# Minibinder mutations against a Holdemanella DUF234 domain-containing protein

The target is a DUF234 domain-containing protein from Holdemanella.

Target sequence: CSSLLKSLIELNIVEKIYPVTEKESSRKTIYEIKDTMFLFWYKFVRPNYSNIQMGLGHIMYGQYVKPKISDYMGYVFEKMCTEYIYQEQVFLTLPFVPEKIGKWWGNDPTRKEEAEIDIVAINSDSCLLCECKWRNKELDSRVLTVLNSRKDIFKYKNKSLMAFSKSGFTEDAIEYAKNNDIRLVSFEMM

Starting binder sequence: DDVEDFVDFIVLAHRFGFDNYRFFVDFIIELFKNSGGLDEEVREEIEELADEMRETADDLDDDEDDKEIKKQLRKYADELEEILKEKD

The two are predicted to dock like this:
Amino acid sequence: CSSLLKSLIELNIVEKIYPVTEKESSRKTIYEIKDTMFLFWYKFVRPNYSNIQMGLGHIMYGQYVKPKISDYMGYVFEKMCTEYIYQEQVFLTLPFVPEKIGKWWGNDPTRKEEAEIDIVAINSDSCLLCECKWRNKELDSRVLTVLNSRKDIFKYKNKSLMAFSKSGFTEDAIEYAKNNDIRLVSFEMM
Amino acid sequence: DDVEDFVDFIVLAHRFGFDNYRFFVDFIIELFKNSGGLDEEVREEIEELADEMRETADDLDDDEDDKEIKKQLRKYADELEEILKEKD
Repeated sequence: CSSLLKSLIELNIVEKIYPVTEKESSRKTIYEIKDTMFLFWYKFVRPNYSNIQMGLGHIMYGQYVKPKISDYMGYVFEKMCTEYIYQEQVFLTLPFVPEKIGKWWGNDPTRKEEAEIDIVAINSDSCLLCECKWRNKELDSRVLTVLNSRKDIFKYKNKSLMAFSKSGFTEDAIEYAKNNDIRLVSFEMM
Repeated sequence: DDVEDFVDFIVLAHRFGFDNYRFFVDFIIELFKNSGGLDEEVREEIEELADEMRETADDLDDDEDDKEIKKQLRKYADELEEILKEKD
């Protein structure tokens, strides 16, 4: 197993990752399948292969593939949001020049719970915290309130917020974002 | 609507160069092809998916950026409709 994992990392299929704010030797290190094609194969094709060959495709779709499609799309959407941030016209509008960008997970000491943030971009004195939602429903102000509260986790001098939503934003979310300087990005803007 | 979400995903993934959506759609089509029969619920989903793909293709601009995805969506809609005929 260790040998297989090492091979997948060498083939650039799997990546050893740690929270963007941590150093490489962090105990919070996890392994992520970075190749979206291999992730697709591992989640959907490999577990169902024999049943598909036996003519059970409709059952595999309904019971094992369809329920997981949304999570897969959400994962890829986070990667697309990262690419969006690095488009020249977007990157030049950021409040600082990021030196690192990635996922963050860890403890929220104020709330004494574990938390995850989809995209965090940082440099020596600034951070940008991003939430990405791939859902049928408009993103509401409660999601933005949670995102805003996560500023407490970080000690950077300057903190900025951004939210991405497939289905757009409620009027309450738009007003909350205006009052709290949260940048909103809808599907149509991307 | 899950079907609308999926088709929107295909378009966005294409625009960002995440061409892996093609393998995902091809796999779903293979699941339907490798079925002994289709119940009414699955048939309705296939019909809805084909309709949404064709509608989205019709709604996209005819510029160079979307030309290929429009063609691909129409091709997928054709494949889905053929499955419905074969399993009728």

All structures and outcomes below are predictions from a structural model and have not been verified by measurement.

Trial 1. The binder mutations are Phe23 to Ala, in helix 2, and Asn34 to Phe, in the following loop. The predicted effect is strongly negative, and the complex cannot be modelled reliably. In the starting design, Phe23 rests on the target's Met37, while Asn34 lies against the target's Ile52 and forms a backbone hydrogen bond with its Gly57. Either the lost ring or the added bulk could be responsible. The starting design remains the template.

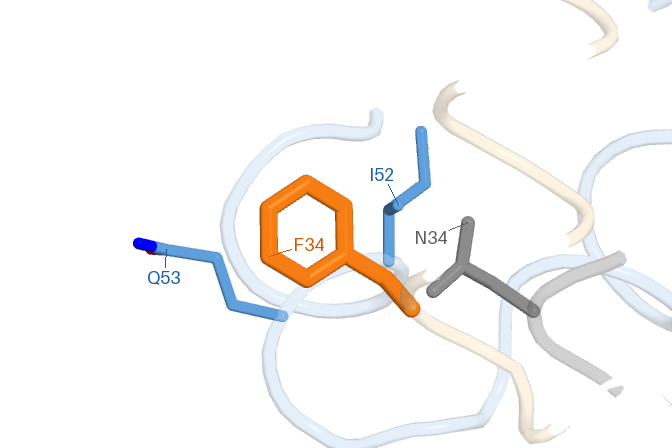
Binder Asn34 to Phe near the target's Ile52 and Gln53, with the old side chain gray, the new one orange and target residues blue. Only one of the repeated predictions is pictured each time, with dashes for its possible hydrogen bonds; the text follows the consensus of the predictions, so the two can differ.

Trial 2. Glu45 to Asp, in binder helix 3, makes computed binding go up. The shorter side chain keeps the hydrogen bond and packing with the target's Tyr61 and the salt bridge to its Lys66, giving up only the packing against that lysine. Binder Val42 now reaches Tyr61, and binder Asp5 packs against the target's Lys166. A shorter acid may let the helix sit closer. This variant becomes the template.

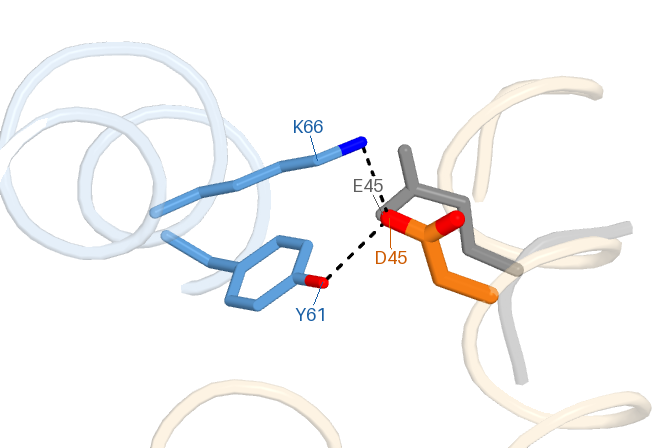
Binder Glu45 to Asp beside the target's Tyr61 and Lys66.

Trial 3. Phe6 to Glu in binder helix 1 is paired with Phe24 to Val in helix 2. The variant is far inferior by the score and has no dependable bound position. In the template, Phe6 covers the target's Ile69 and Met73, and Phe24 meets its Phe40, Ile69 and Tyr72. Removing both rings and placing a charge by this nonpolar patch is plausibly too costly. Neither mutation is kept.

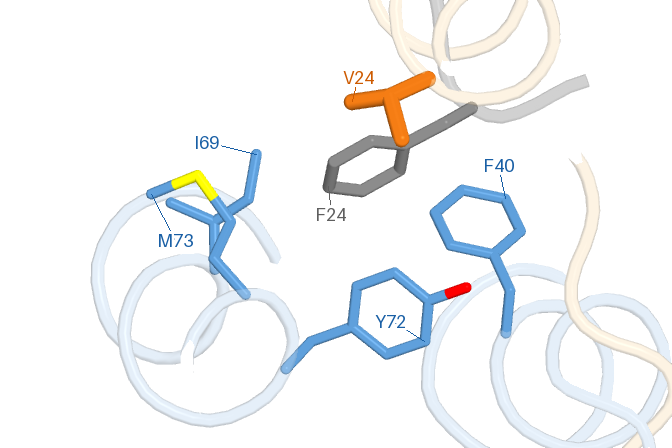
Binder Phe24 to Val, with the variant overlaid on the template's pose, near the target's Phe40, Ile69, Tyr72 and Met73.

Trial 4. With Asp2 to Gln and Phe9 to Ile, both in binder helix 1, computed binding is essentially unchanged. Gln2 loses the aspartate's hydrogen bond to the target's Asn136. Ile9 keeps the target's Met73, Val76 and Trp134 and trades Met80 for Phe77, suggesting that an aliphatic group can fill this site too. Binder Phe16 gains the target's Gln87, while binder Asp8 loses its salt bridge to the target's Lys166. The template stands.

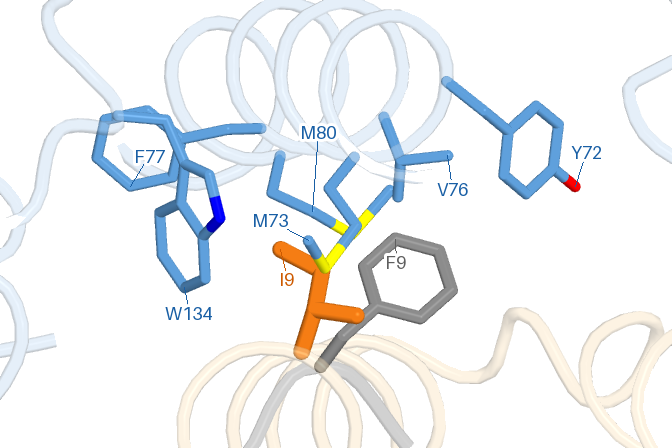
Binder Phe9 to Ile among the target's Met73, Val76, Phe77, Met80 and Trp134.

Trial 5. The binder receives Leu38 to Ser, in the loop before helix 3, and Asp45 back to Glu. The predicted effect is negative. Leu38 only grazes the target's His58, and serine makes no lasting contact. Glu45 retains the salt bridge to the target's Lys66 but here lacks the hydrogen bond to its Tyr61, and binder Val42 shifts from Tyr61 to His58. This agrees with the preference for Asp in trial 2, although Ser38 may contribute. Both mutations are dropped.

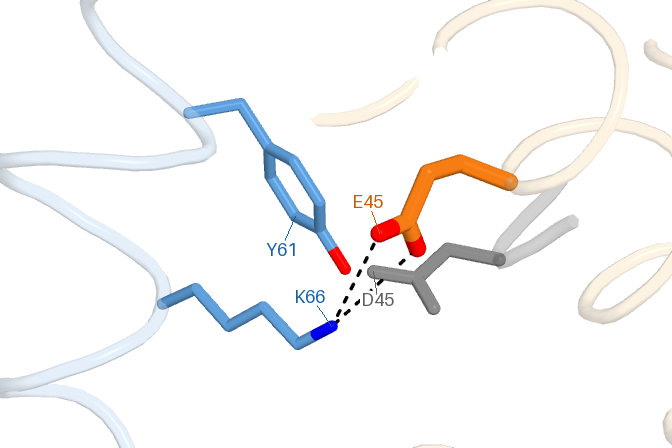
Binder Asp45 to Glu beside the target's Tyr61 and Lys66.

Trial 6. Binder Phe24 to Val is combined with Asn34 to Gln, and computed binding goes up sharply. Val24 keeps the target's Phe40 and Tyr72 but releases Ile69. Gln34 preserves the packing on the target's Ile52 and the backbone hydrogen bond to Gly57, though not the template's bond to Leu56. Binder Phe23 gains the target's Trp41 and Val45, so helix 2 may settle better, but neither mutation can be credited alone. Val24 is evidently tolerated here, which implicates Glu6, or the joint loss of both rings, in trial 3. The variant is the new template.

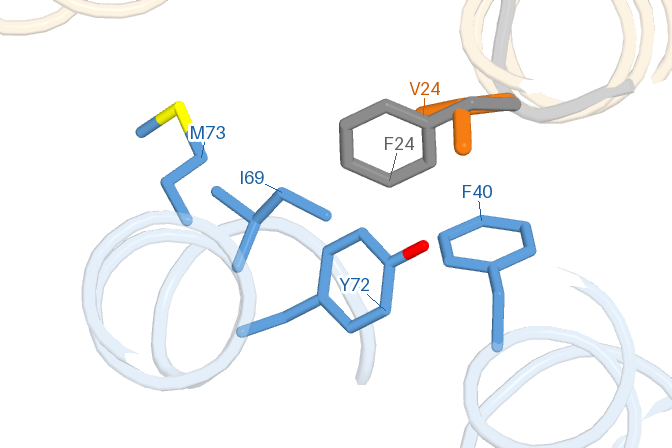
Binder Phe24 to Val facing the target's Phe40, Ile69, Tyr72 and Met73.

Trial 7. Asp1 to Asn, at the binder's N-terminus, has a neutral predicted effect. Both residues merely brush the target's Asn136, so the charge seems to matter little. Binder Asp5 stops packing against the target's Lys166. The template is retained.

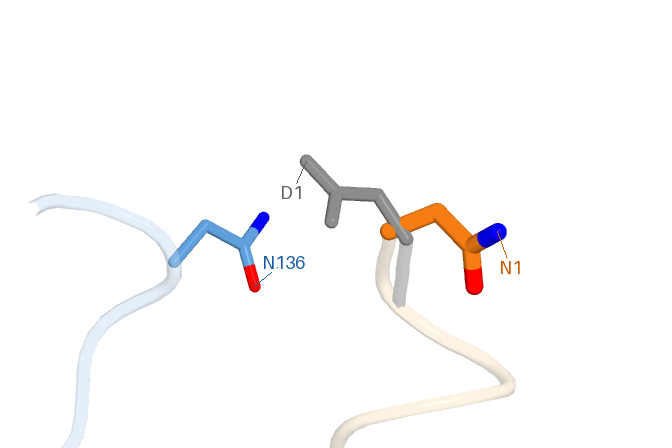
Binder Asp1 to Asn near the target's Asn136.

Trial 8. Glu4 to Leu in binder helix 1 and Phe23 to Tyr in helix 2 give a variant that is level with the template by the score. Glu4 scarcely reaches the target's Lys166, and leucine finds no stable partner. Tyr23 holds the target's Met37, Phe40 and Val45 but loses Trp41, so the retained ring probably does most of the same work. Neither mutation is adopted.

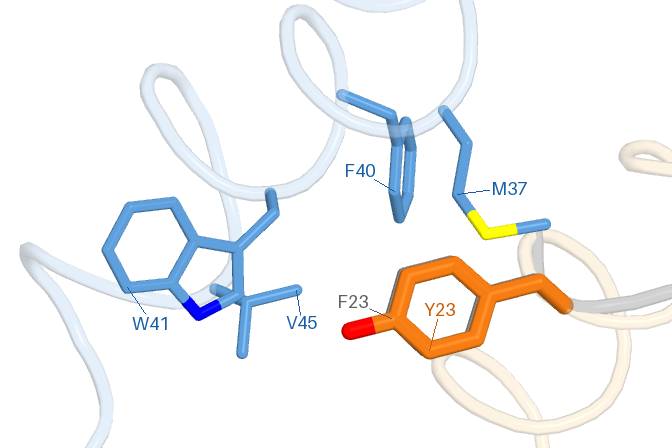
Binder Phe23 to Tyr against the target's Met37, Phe40, Trp41 and Val45.

Trial 9. Asp5 to Asn in binder helix 1 accompanies Asn20 to Val in helix 2. The result is superior by the score. Asn5 gives up the salt bridge to the target's Lys166 but hydrogen-bonds to its Trp134 and packs against Trp134, Asn136 and Lys166. Val20 exchanges a hydrogen bond to the target's Thr36 for packing on it and keeps Met37, while binder Val24 loses the target's Tyr72. A neutral amide may suit the tryptophan's surroundings, and valine the nonpolar methionine, but their shares are not separated. Both enter the template.

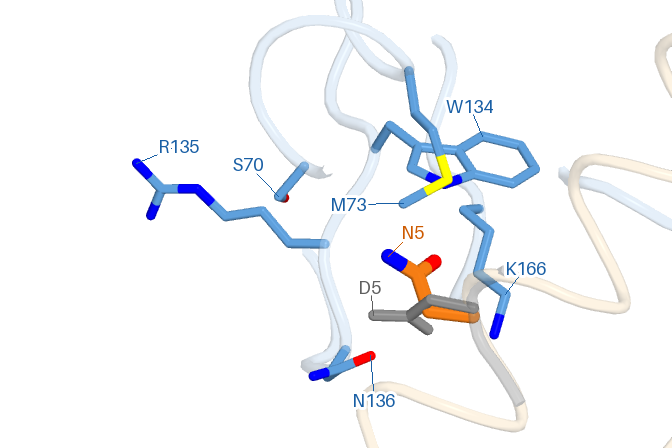
Binder Asp5 to Asn near the target's Trp134, Arg135, Asn136 and Lys166.

Trial 10. Computed binding holds steady with Glu4 to Lys in binder helix 1 and Asp51 to Lys in helix 3. Position 4 remains at the fringe of the target's Lys166, and position 51 has no persistent target contact with either residue. Both charge reversals probably lie too far out to matter, and they are set aside.

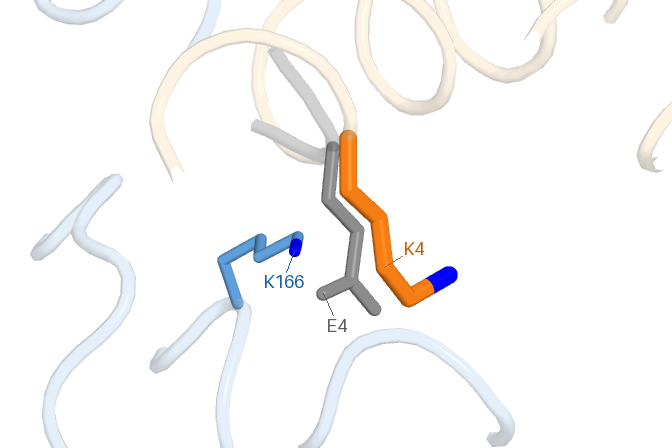
Binder Glu4 to Lys near the target's Lys166.

Trial 11. Binder Glu4 to Lys, now alone, leaves the predicted effect neutral. Either side chain only skims the target's Lys166. This argues against opposing effects having cancelled in trial 10. The template keeps Glu4.

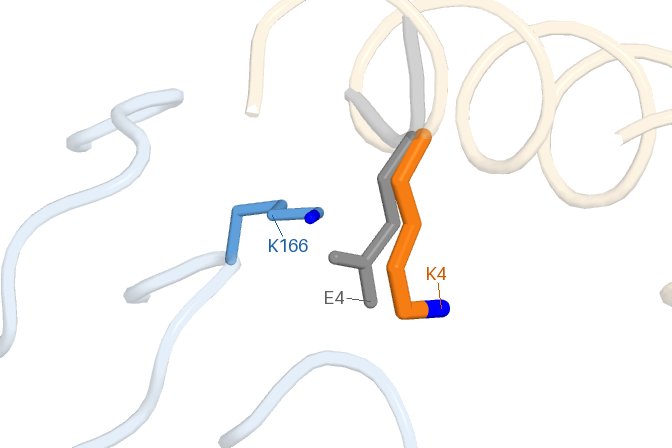
The single binder mutation Glu4 to Lys beside the target's Lys166.

Trial 12. Ala50 to Lys in binder helix 3 and Asp61 to Glu in a binder loop are neither superior nor inferior by the score. Neither position engages the target steadily, before or after, which probably explains the indifference. The template is unchanged.

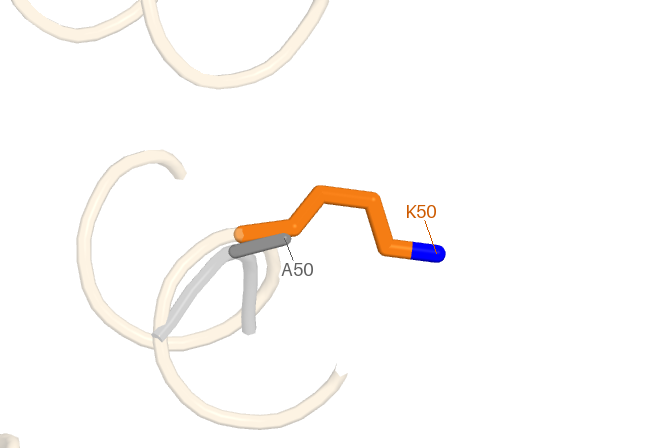
Binder Ala50 to Lys, with no target residue close enough to be drawn.

Trial 13. After Asp8 to Asn in binder helix 1, computed binding stays about the same. Asn8 still packs on the target's Trp134 and Phe187 but loses both the salt bridge and the packing with its Lys166, and binder Asn5 slips off the target's Asn136. As in trial 4, this salt bridge appears dispensable. Asp8 is retained.

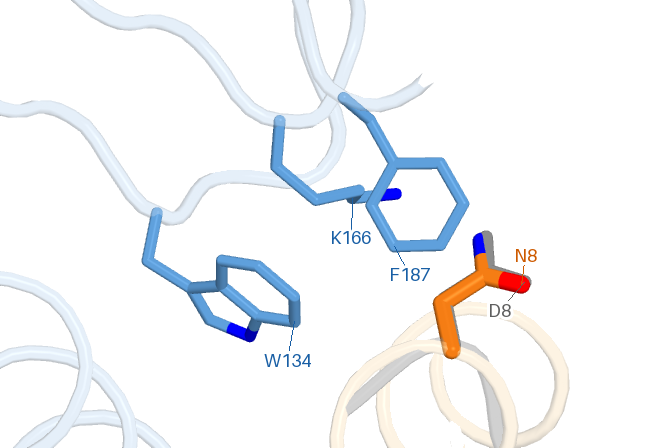
Binder Asp8 to Asn beside the target's Trp134, Lys166 and Phe187.

Trial 14. The predicted effect of Ala13 to Ser, in binder helix 1, is negligible. Alanine lightly touches the target's Met80, and serine is similarly marginal against Val76 and Met80. The small hydroxyl seems to be accommodated without benefit, and the mutation is not carried forward.

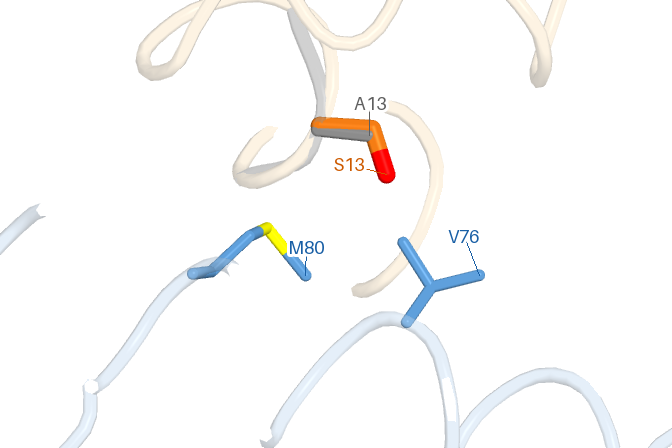
Binder Ala13 to Ser near the target's Val76 and Met80.

Trial 15. Val20 to His and Phe23 to Asp, both in binder helix 2, make computed binding go down. His20 loses the target's Thr36, and Asp23 loses its Phe40, Trp41 and Val45, leaving both with only Met37. Further away, binder Asp2 and Asn5 lose their hydrogen bonds to the target's Asn136 and Trp134, although Asn5 gains one to Lys166. A carboxylate in place of a ring on a hydrophobic surface is a likely cause, but His20 may share it. Both are rejected.

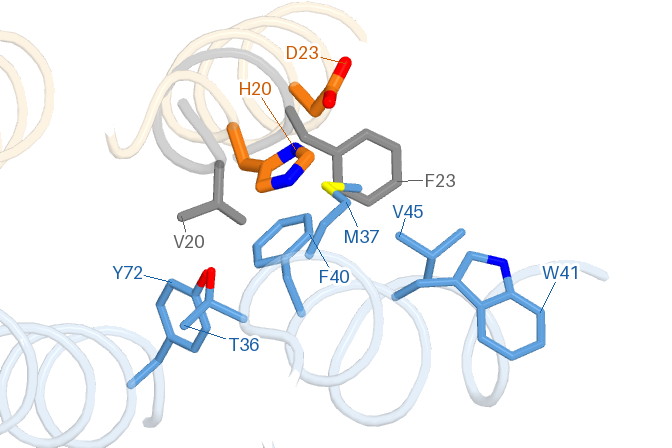
Binder Val20 to His and Phe23 to Asp facing the target's Thr36, Met37, Phe40, Trp41 and Val45.

The best design is the template from trial 9, carrying Asp5 to Asn, Asn20 to Val, Phe24 to Val, Asn34 to Gln and Glu45 to Asp. It is far superior to the start by the score, and its interface is predicted with confidence.

Final binder sequence: DDVENFVDFIVLAHRFGFDVYRFVVDFIIELFKQSGGLDEEVREDIEELADEMRETADDLDDDEDDKEIKKQLRKYADELEEILKEKD

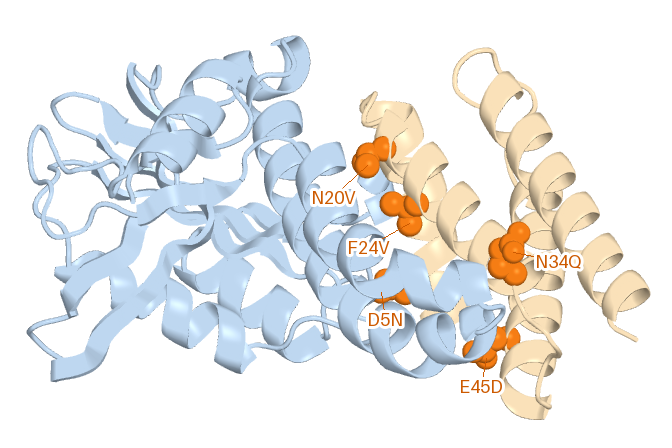
The final complex, with the target pale blue, the binder pale orange and side chains that differ from the start as orange spheres.

The predictions favor a hydrophobic center. Binder Phe6, Phe9 (or Ile), Leu12, Phe16 and Phe18 cover the target surface around Met73, Val76, Met80 and Trp134. In helix 2, an aromatic residue at 23 and valines at 20 and 24 suit the target's Thr36, Met37 and Phe40 region, while binder Phe27, Ile28, Leu31 and Phe32, none of them varied, extend the packing to the target's Ile52 and Tyr61.

At the edges, the predictions favor polar binder residues: Asn5 by the target's Trp134, Gln34 by its Ile52, and a short acid at 45 for its Tyr61 and Lys66. Only the gain from Asp45 is isolated. The substitutions tried at binder positions 1, 4, 8, 13, 50, 51 and 61 offer no computed advantage. The changes to avoid, each seen only in a pair, are acids at binder positions 6 or 23, loss of the ring at 23, and possibly Phe at 34 or His at 20.